# Shaping an antibody interface against the GspB C-terminal domain

The target is a type II secretion system protein GspB C-terminal domain-containing protein from Sphaerotilaceae: MPRLAELPDSTRRDLPKLAISGSVYSDDPASRFVMINGEVMREGARLGPELVLEHIGPRELVLRFRGQRYRQPI

The starting antibody Fv is: VH: EVQLVESGGGLVQPGGSLRLSCAASGFTILDKRIHWVRQAPGKGLEWVASILPLVGDTSYADSVKGRFTISADTSKNTAYLQMNSLRAEDTAVYYCARLLLFEYIGEKYVDYWGQGTLVTVSS VL: DIQMTQSPSSLSASVGDRVTITCRASQSVYSYLAWYQQKPGKAPKLLIYSASSLQSGVPSRFSGSRSGTDFTLTISSLQPEDFATYYCQQRQSYPFTFGQGTKVEIK

The two are predicted to dock like this:
């Protein structure tokens, strides 16, 4: 699974700017959240056109953009 | 059905205090950011303050910092705006709103606004 | 704070006209920009979110676009019910500042 920086330049230009400012990890998925642009976001959030927050890990997020999964540090 | 209902507006003298309430129904405010936006008569919209109750994160417009305090009581599903040291320029209709930045799959992206409550600061 | 400079402050147009309203951000807000319509005595109504996405229930004659820090709301064929004041709002960072508004009058 590629990191954000490993995505093609054309793909990265289409991604919205996400300001990640904290997170809570738990073994219970319903208790996980990440602070993005001042909002509490949980797994399944749509963060932009064709962009879904798929997983909140302890130190990274997994996102899906146009069917491509990628990981981003918290 | 999501609703936001403001209350607590009225006439107050300069230097006075007033507390506005924003009662929410149809959603739980704990992990949702609640905003106050005001509009002086005949003027444009001005964002005033917001709170994210889950973590207690607050933000204020410079025009109200030090005079206004936003808070929430999640057991009553209600946000509050405590307005102190009121000035004539604080005269406005005050709206509370839920301004969504992101959405979840299966939910409509919508803003929710209350009807507004009038605050008049006059001698 | 991010300032939103909206123009024009007011305009008059005829039914059927194409109307454009612009907002310029003082720094990048990416696509975190909303357009509102407000009629007298009413709360603002969201028209466009994320710069160009049409809110559900809003007529397709409304559209939004972005070029850098310049944002445009377009009404392709002005209707009598479009008499209102229009505001942009950036949602990139707090405070979520508004433009000063554009009053649209129908001739």
């Amino acid at each position: 699974m590629p990191r954000l920086a490993e995505l093609p330049d054309s793909t990265r230009r289409d991604l919205p700017k996400l300001a990640i400012s904290g997170s809570v990890y738990s073994d219970d998925p319903a208790s996980r959240f990440v602070m993005i642009n001042g909002e509490v976001m949980r797994e399944g959030a749509r963060l932009g056109p064709e962009l879904v927050l798929e997983h909140i890990g302890p130190r990274e997020l997994v996102l899906r953009f146009r069917g491509q999964r990628y990981r981003q540090p918290i | 059905e999501v609703q936001l209902v403001e209350s607590g507006g009225g006439l107050v003298q300069p230097g006075g205090s007033l507390r506005l309430s924003c009662a929410a129904s149809g959603f739980t405010i704990l992990d949702k950011r609640i905003h106050w936006v005001r509009q002086a008569p005949g003027k444009g919209l001005e964002w005033v303050a917001s709170i994210l109750p889950l973590v207690g994160d607050t933000s204020y417009a410079d025009s109200v910092k030090g005079r206004f305090t936003i808070s929430a009581d999640t057991s009553k599903n209600t946000a509050y705006l405590q307005m102190n040291s009121l000035r004539a320029e604080d005269t406005a209709v005050y709206y509370c709103a839920r301004l969504l930045l992101f959405e979840y799959i299966g939910e409509k992206y919508v803003d929710y606004w209350g009807q507004g409550t009038l605050v008049t600061v006059s001698s | 704070d991010i300032q939103m400079t909206q123009s024009p402050s007011s305009l008059s147009a005829s039914v059927g006209d194409r109307v454009t309203i612009t907002c310029r951000a003082s720094q990048s807000v990416y696509s975190y920009l909303a357009w509102y319509q407000q009629k007298p005595g009413k709360a603002p109504k969201l028209l466009i979110y994320s710069a160009s996405s049409l809110q559900s229930g809003v007529p397709s004659r409304f559209s939004g676009s972005r070029s850098g820090t310049d944002f445009t709301l377009t009404i392709s064929s002005l209707q009598p019910e479009d008499f209102a004041t229009y505001y942009c709002q950036q949602r990139q960072s707090y405070p979520f500042t508004f433009g000063q508004g554009t009053k649209v009058e129908i001739k």

The site comprises strand residues within F33–L47 and loop residues including P16–L18, N37, G38 and R42. Heavy-chain loops meet the strands, while light CDR-L1 lies against target K17 and N37.

Antibody residues are marked heavy or light, and all others belong to the target. Numbering runs sequentially along each chain. All structures and binding effects here are computed, not measured. Each variant is made from, and compared with, the best design so far; only improvements carry forward.

## Variant 1

Problem: Heavy Y104, in CDR-H3, packs against M41, R42 and A45. Does heavy Y104→N improve predicted binding?

Solution: Yes, and it is kept. Asparagine still touches M41 and adds hydrogen bonds to the backbone of V40 and R42. This exposed backbone probably suits a short amide better than a ring.

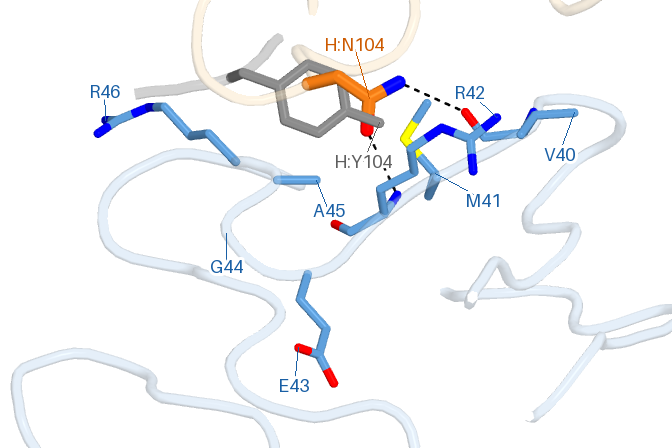
Heavy Y104→N near V40, M41 and R42, with the old side chain gray, the new one orange and target residues blue. Only one of the repeated predictions is pictured each time, with dashes for its possible hydrogen bonds; some don't hold up in repeat predictions, and the text doesn't count them.

## Variant 2

Problem: Heavy R33, in CDR-H1, hydrogen-bonds to the G38 backbone, and heavy L101 packs against N37 and E39. Do heavy R33→K and L101→G affect predicted binding?

Solution: They seem to: it weakens. Lysine touches G38 and E39 without that bond, and glycine only grazes E39. Lost packing and a floppier CDR-H3 may contribute.

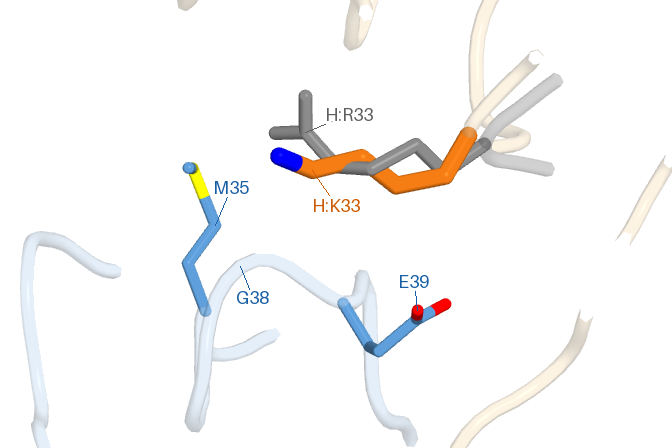
Heavy R33→K beside M35, G38 and E39.

## Variant 3

Problem: Heavy R33 bonds to G38, and heavy N104 to V40 and R42. Is predicted binding preserved, improved or reduced following heavy R33→S and N104→F?

Solution: Greatly reduced. Serine bonds to E39 instead, while phenylalanine rests on M41 and A45. The ring cannot replace the amide's backbone bonds, a likely part of the cost.

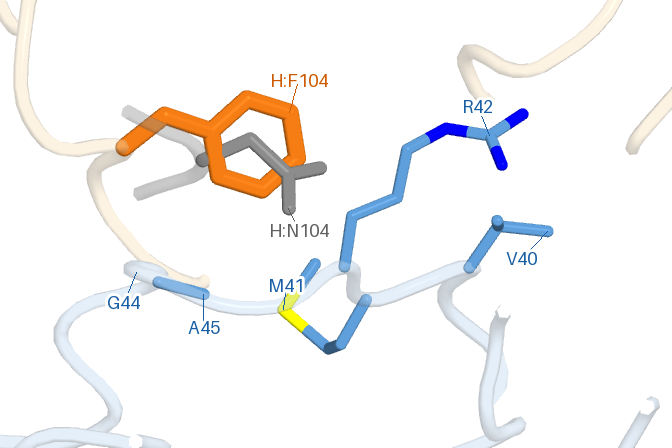
Heavy N104→F near V40, M41, R42 and A45.

## Variant 4

Problem: Heavy L99 grazes E39, while heavy F102 nestles among L18, I36, N37, M41 and L47. Do heavy L99→Y and F102→D improve predicted binding?

Solution: No, this is a large regression, with no reliable bound structure. Placing a charge in a mostly hydrophobic pocket is plausibly costly, though the tyrosine may also interfere.

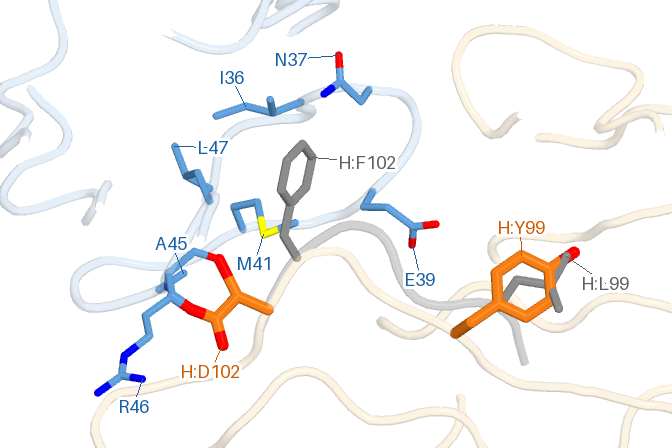
Heavy F102→D and L99→Y with I36, E39, M41 and L47.

## Variant 5

Problem: Heavy R33 and N104 both bond to target backbone, at G38 and at V40 and R42 respectively. Do heavy R33→N and N104→M affect predicted binding?

Solution: It appears to weaken sharply. Heavy N33 keeps the G38 bond and adds one to E39, while methionine merely lies along R42, G44 and A45. That points toward the missing bonds at heavy 104, without isolating them.

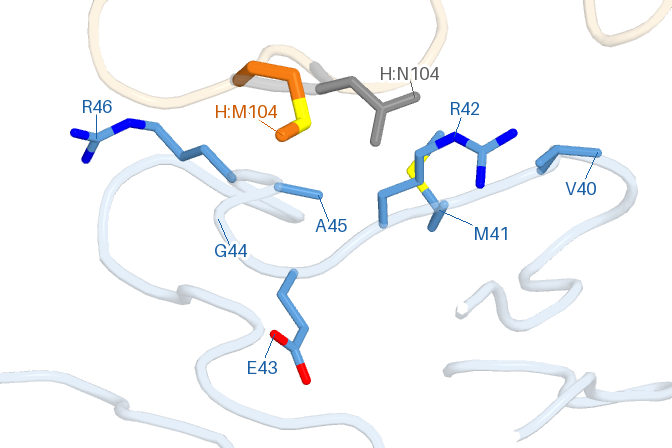
Heavy N104→M alongside V40 through R46.

## Variant 6

Problem: Heavy L52, in CDR-H2, packs against M35 and V40. Light Y32 packs against K17 and hydrogen-bonds to its backbone and to N37. How does predicted binding fare following heavy L52→W and light Y32→F?

Solution: It is greatly reduced, and the complex cannot be placed with confidence. Tryptophan adds bulk and phenylalanine removes a bonding hydroxyl; either or both could matter.

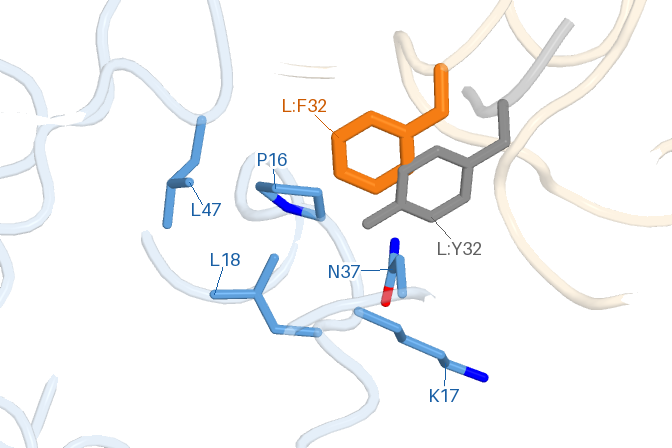
Light Y32→F near K17, L18 and N37.

## Variant 7

Problem: Heavy E103 pairs backbone to backbone with R46, though its initial salt bridge is now absent. Light S53, in CDR-L2, skims P49. Do heavy E103→Q and light S53→Q improve predicted binding?

Solution: Yes, and both carry forward. The backbone pairing, which needs no charge, survives, and light Q53 packs against P49. Its longer reach may help, but the two effects cannot be separated.

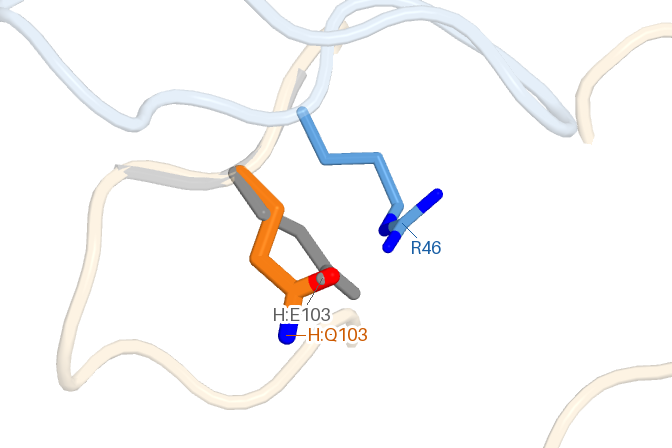
Heavy E103→Q beside R46.

## Variant 8

Problem: Heavy I105 rests on G44, and light Y32 engages K17 and N37. Do heavy I105→L and light Y32→K affect predicted binding?

Solution: They seem to: it weakens. Leucine still meets G44, but lysine retains only the bond to the K17 backbone. Its positive charge may sit poorly beside the target's lysine.

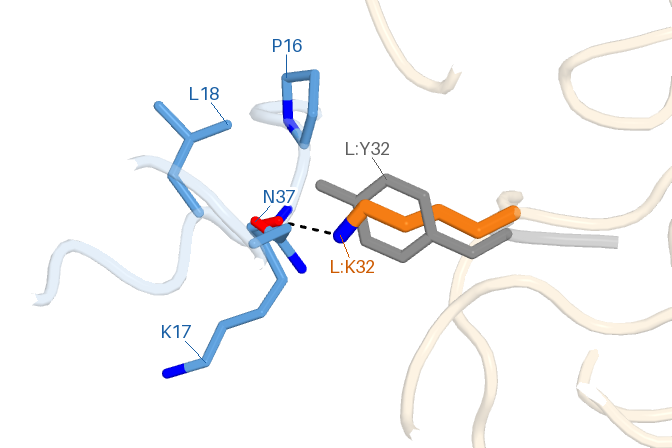
Light Y32→K near P16, K17 and N37.

## Variant 9

Problem: Heavy F102 contacts L18, I36, N37, E39, M41 and L47. Is predicted binding preserved, improved or reduced following heavy F102→Y?

Solution: Reduced. Tyrosine gains a hydrogen bond to N37 but loses contact with L18. The new bond probably does not repay the cost of bringing a hydroxyl into this greasy pocket.

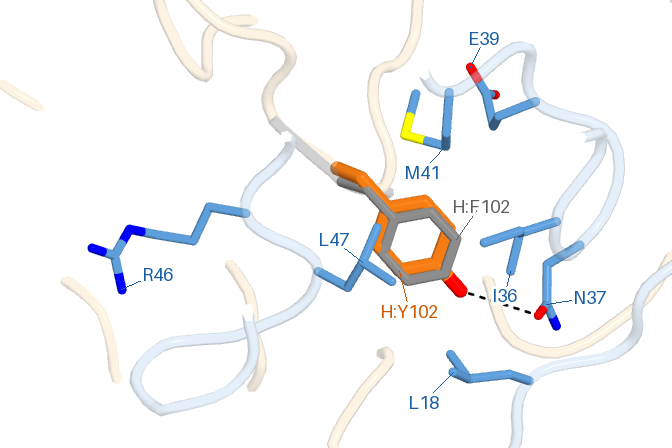
Heavy F102→Y among L18, I36, N37, M41 and L47.

## Variant 10

Problem: Heavy L101 packs against N37 and E39, and light Y32 bonds to K17 and N37. Do heavy L101→V and light Y32→L improve predicted binding?

Solution: No; it is neither better nor worse. Valine keeps E39, and leucine only brushes P16 and N37. Light Y30 gains L15 and P16, perhaps compensating. The light Y32 bonds appear dispensable here.

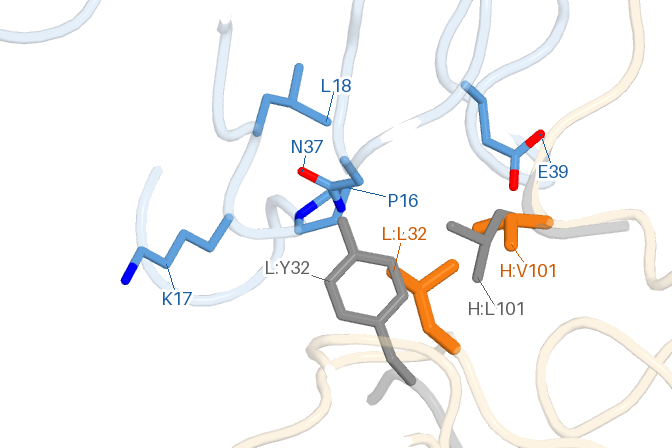
Light Y32→L and heavy L101→V with K17, N37 and E39.

## Variant 11

Problem: Heavy F102 fills the pocket lined by I36, M41 and L47, and light Y30 leans on K17. Do heavy F102→H and light Y30→R affect predicted binding?

Solution: It seems to weaken greatly, leaving no dependable bound structure. Histidine may be too polar for the pocket, and arginine may repel K17.

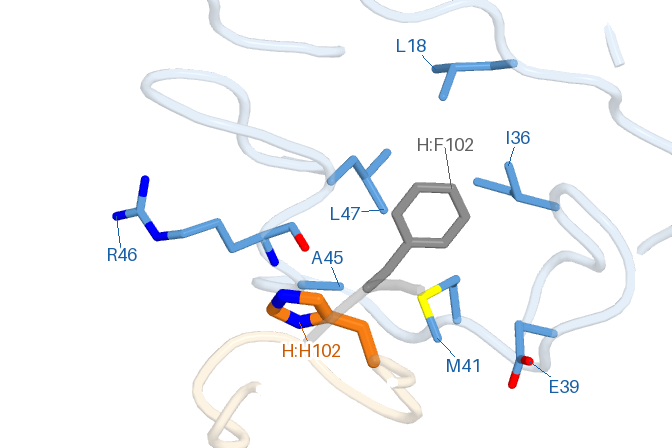
Heavy F102→H, laid onto the earlier design's pose, near I36, M41 and L47.

## Variant 12

Problem: Heavy I105 touches G44, while light F96, in CDR-L3, has no consistent target contact. What happens to predicted binding following heavy I105→P and light F96→W?

Solution: It improves, and both are kept. Proline covers G44 and A45, and tryptophan just reaches E39. Proline may steady CDR-H3, although neither substitution is tested alone.

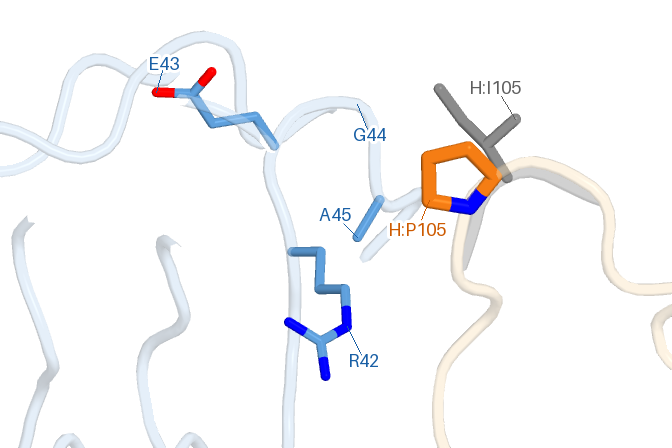
Heavy I105→P beside G44 and A45.

## Variant 13

Problem: Heavy L52 packs against M35 and V40, and heavy N104 bonds to V40 and R42. Do heavy L52→W and N104→F improve predicted binding?

Solution: No, this is a regression. Tryptophan shifts onto E39 and V40, and phenylalanine touches only M41. Heavy D31 also loses its salt bridge with R42. A new one between heavy R33 and E39 apparently cannot offset the losses.

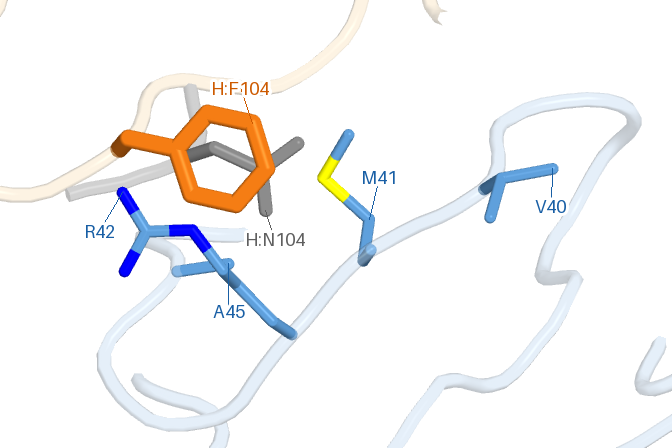
Heavy N104→F near V40, M41 and R42.

## Variant 14

Problem: Heavy Q103 pairs with the R46 backbone, and heavy N104 bonds to V40 and R42. Do heavy Q103→E and N104→Y, both starting residues, affect predicted binding?

Solution: They seem to: it weakens. Glutamate forms a salt bridge with R46, but tyrosine keeps only the M41 contact. The lost backbone bonds likely outweigh an exposed charge pair.

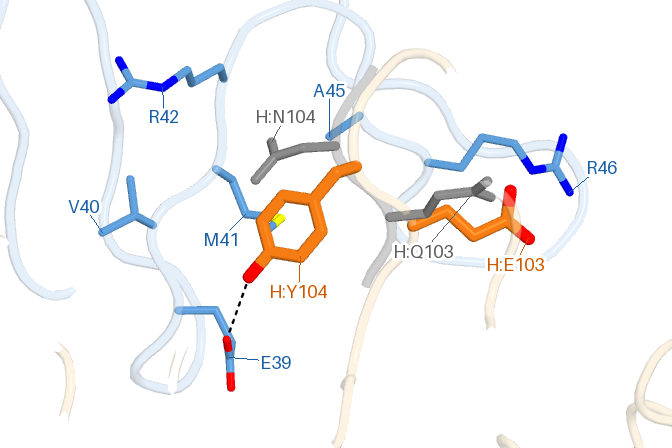
Heavy N104→Y and Q103→E with V40, M41, R42 and R46.

## Variant 15

Problem: Heavy R33 hydrogen-bonds to the G38 backbone. Is predicted binding preserved, improved or reduced following heavy R33→T?

Solution: Preserved. Threonine bonds to E39 instead, apparently an even trade. Arginine is thus replaceable, which suggests that variants 3 and 5 suffer mainly at heavy 104.

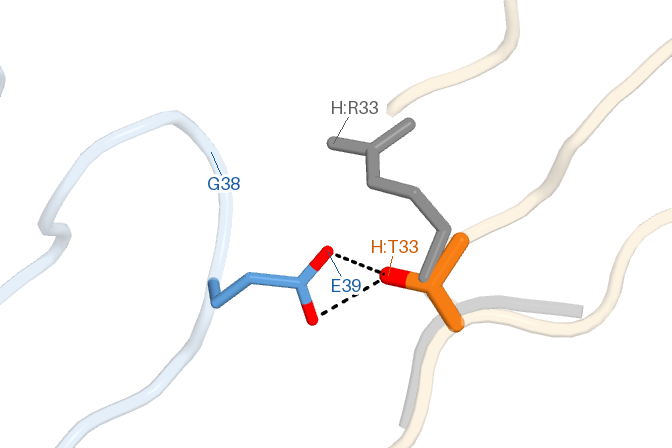
Heavy R33→T beside G38 and E39.

## Variant 16

Problem: Heavy L101 packs against N37 and E39 and bonds to E39 through its backbone. Heavy P105 covers G44 and A45. Do heavy L101→N and P105→V improve predicted binding?

Solution: No; it stays about level. Asparagine keeps the backbone bond, and valine keeps G44. A new bond from the heavy F102 backbone to E39 may balance the lost packing.

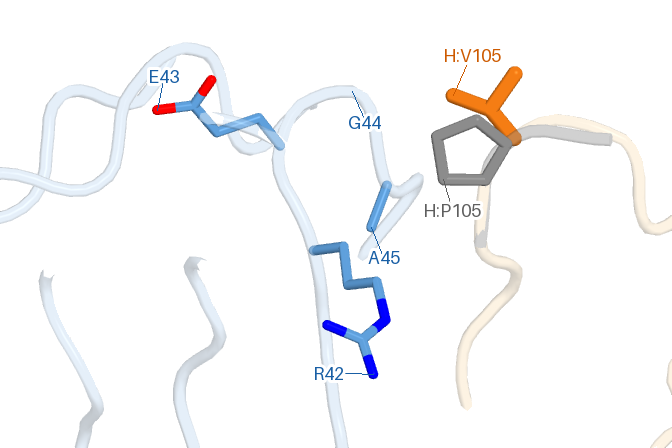
Heavy P105→V near G44 and A45.

## Variant 17

Problem: Heavy L52 rests on M35 and V40, and heavy F102 occupies the hydrophobic pocket. Do heavy L52→W and F102→I affect predicted binding?

Solution: It appears to weaken markedly. Tryptophan keeps both contacts, but isoleucine meets only E39, M41 and L47, missing L18, I36 and N37. The pocket probably needs a ring's reach, though tryptophan may share the cost.

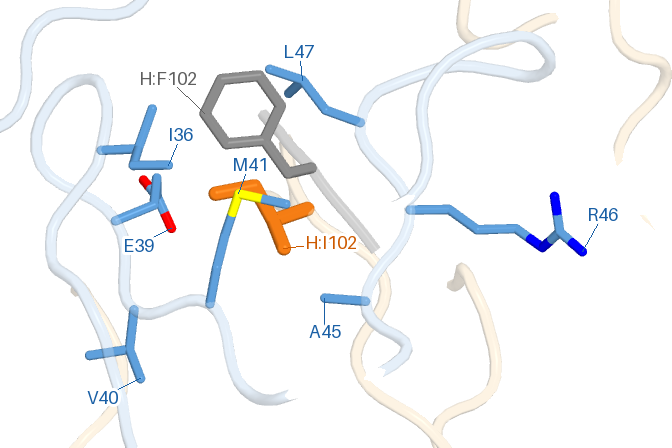
Heavy F102→I among I36, E39, M41 and L47.

## Variant 18

Problem: Heavy N104 bonds to V40 and R42, and light Y32 to K17 and N37. How does predicted binding fare following heavy N104→V and light Y32→K?

Solution: It is greatly reduced. Valine makes no lasting contact, and lysine holds only the K17 backbone bond. The drop exceeds that of variant 8, plausibly because the amide is lost too.

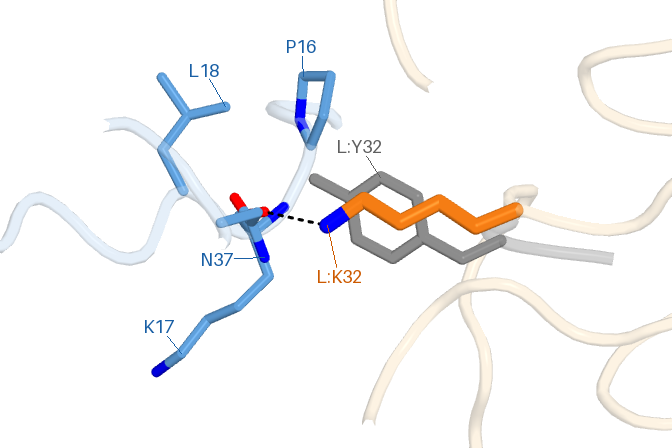
Light Y32→K beside K17, L18 and N37.

## The resulting design

Variant 12 is the best overall, with predicted binding far better than the start and a confidently modelled interface. It carries heavy E103→Q, Y104→N and I105→P, plus light S53→Q and F96→W.

Its sequence is: VH: EVQLVESGGGLVQPGGSLRLSCAASGFTILDKRIHWVRQAPGKGLEWVASILPLVGDTSYADSVKGRFTISADTSKNTAYLQMNSLRAEDTAVYYCARLLLFQNPGEKYVDYWGQGTLVTVSS VL: DIQMTQSPSSLSASVGDRVTITCRASQSVYSYLAWYQQKPGKAPKLLIYSASQLQSGVPSRFSGSRSGTDFTLTISSLQPEDFATYYCQQRQSYPWTFGQGTKVEIK

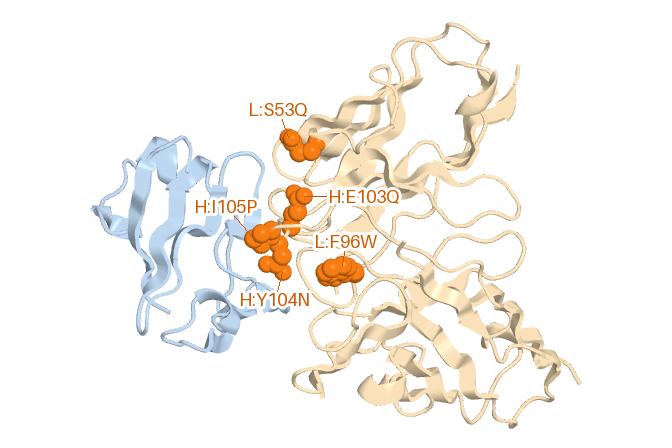
The final complex, with the target pale blue, the binder pale orange and side chains that differ from the start as orange spheres.

## What this target wants

The predictions favor an interface centered on CDR-H3: phenylalanine at heavy 102 to fill the pocket of L18, I36, M41 and L47, and asparagine at heavy 104 to bond to the V40 and R42 backbone. Between them, heavy 103 pairs with the R46 backbone and needs no charge.

Around this core, they favor keeping heavy L52 against M35 and V40, and heavy D31 paired with R42. Heavy P105 and light Q53 add modest packing, though each arrives with a second substitution. Heavy 33 accepts threonine, and heavy 101 and light 32 tolerate some change.

The predictions disfavor polar or smaller side chains at heavy 102, and aromatic or hydrophobic ones at heavy 104. Tryptophan at heavy 52 and positive charges near target K17 also look best avoided, although both appear only in combination with other substitutions.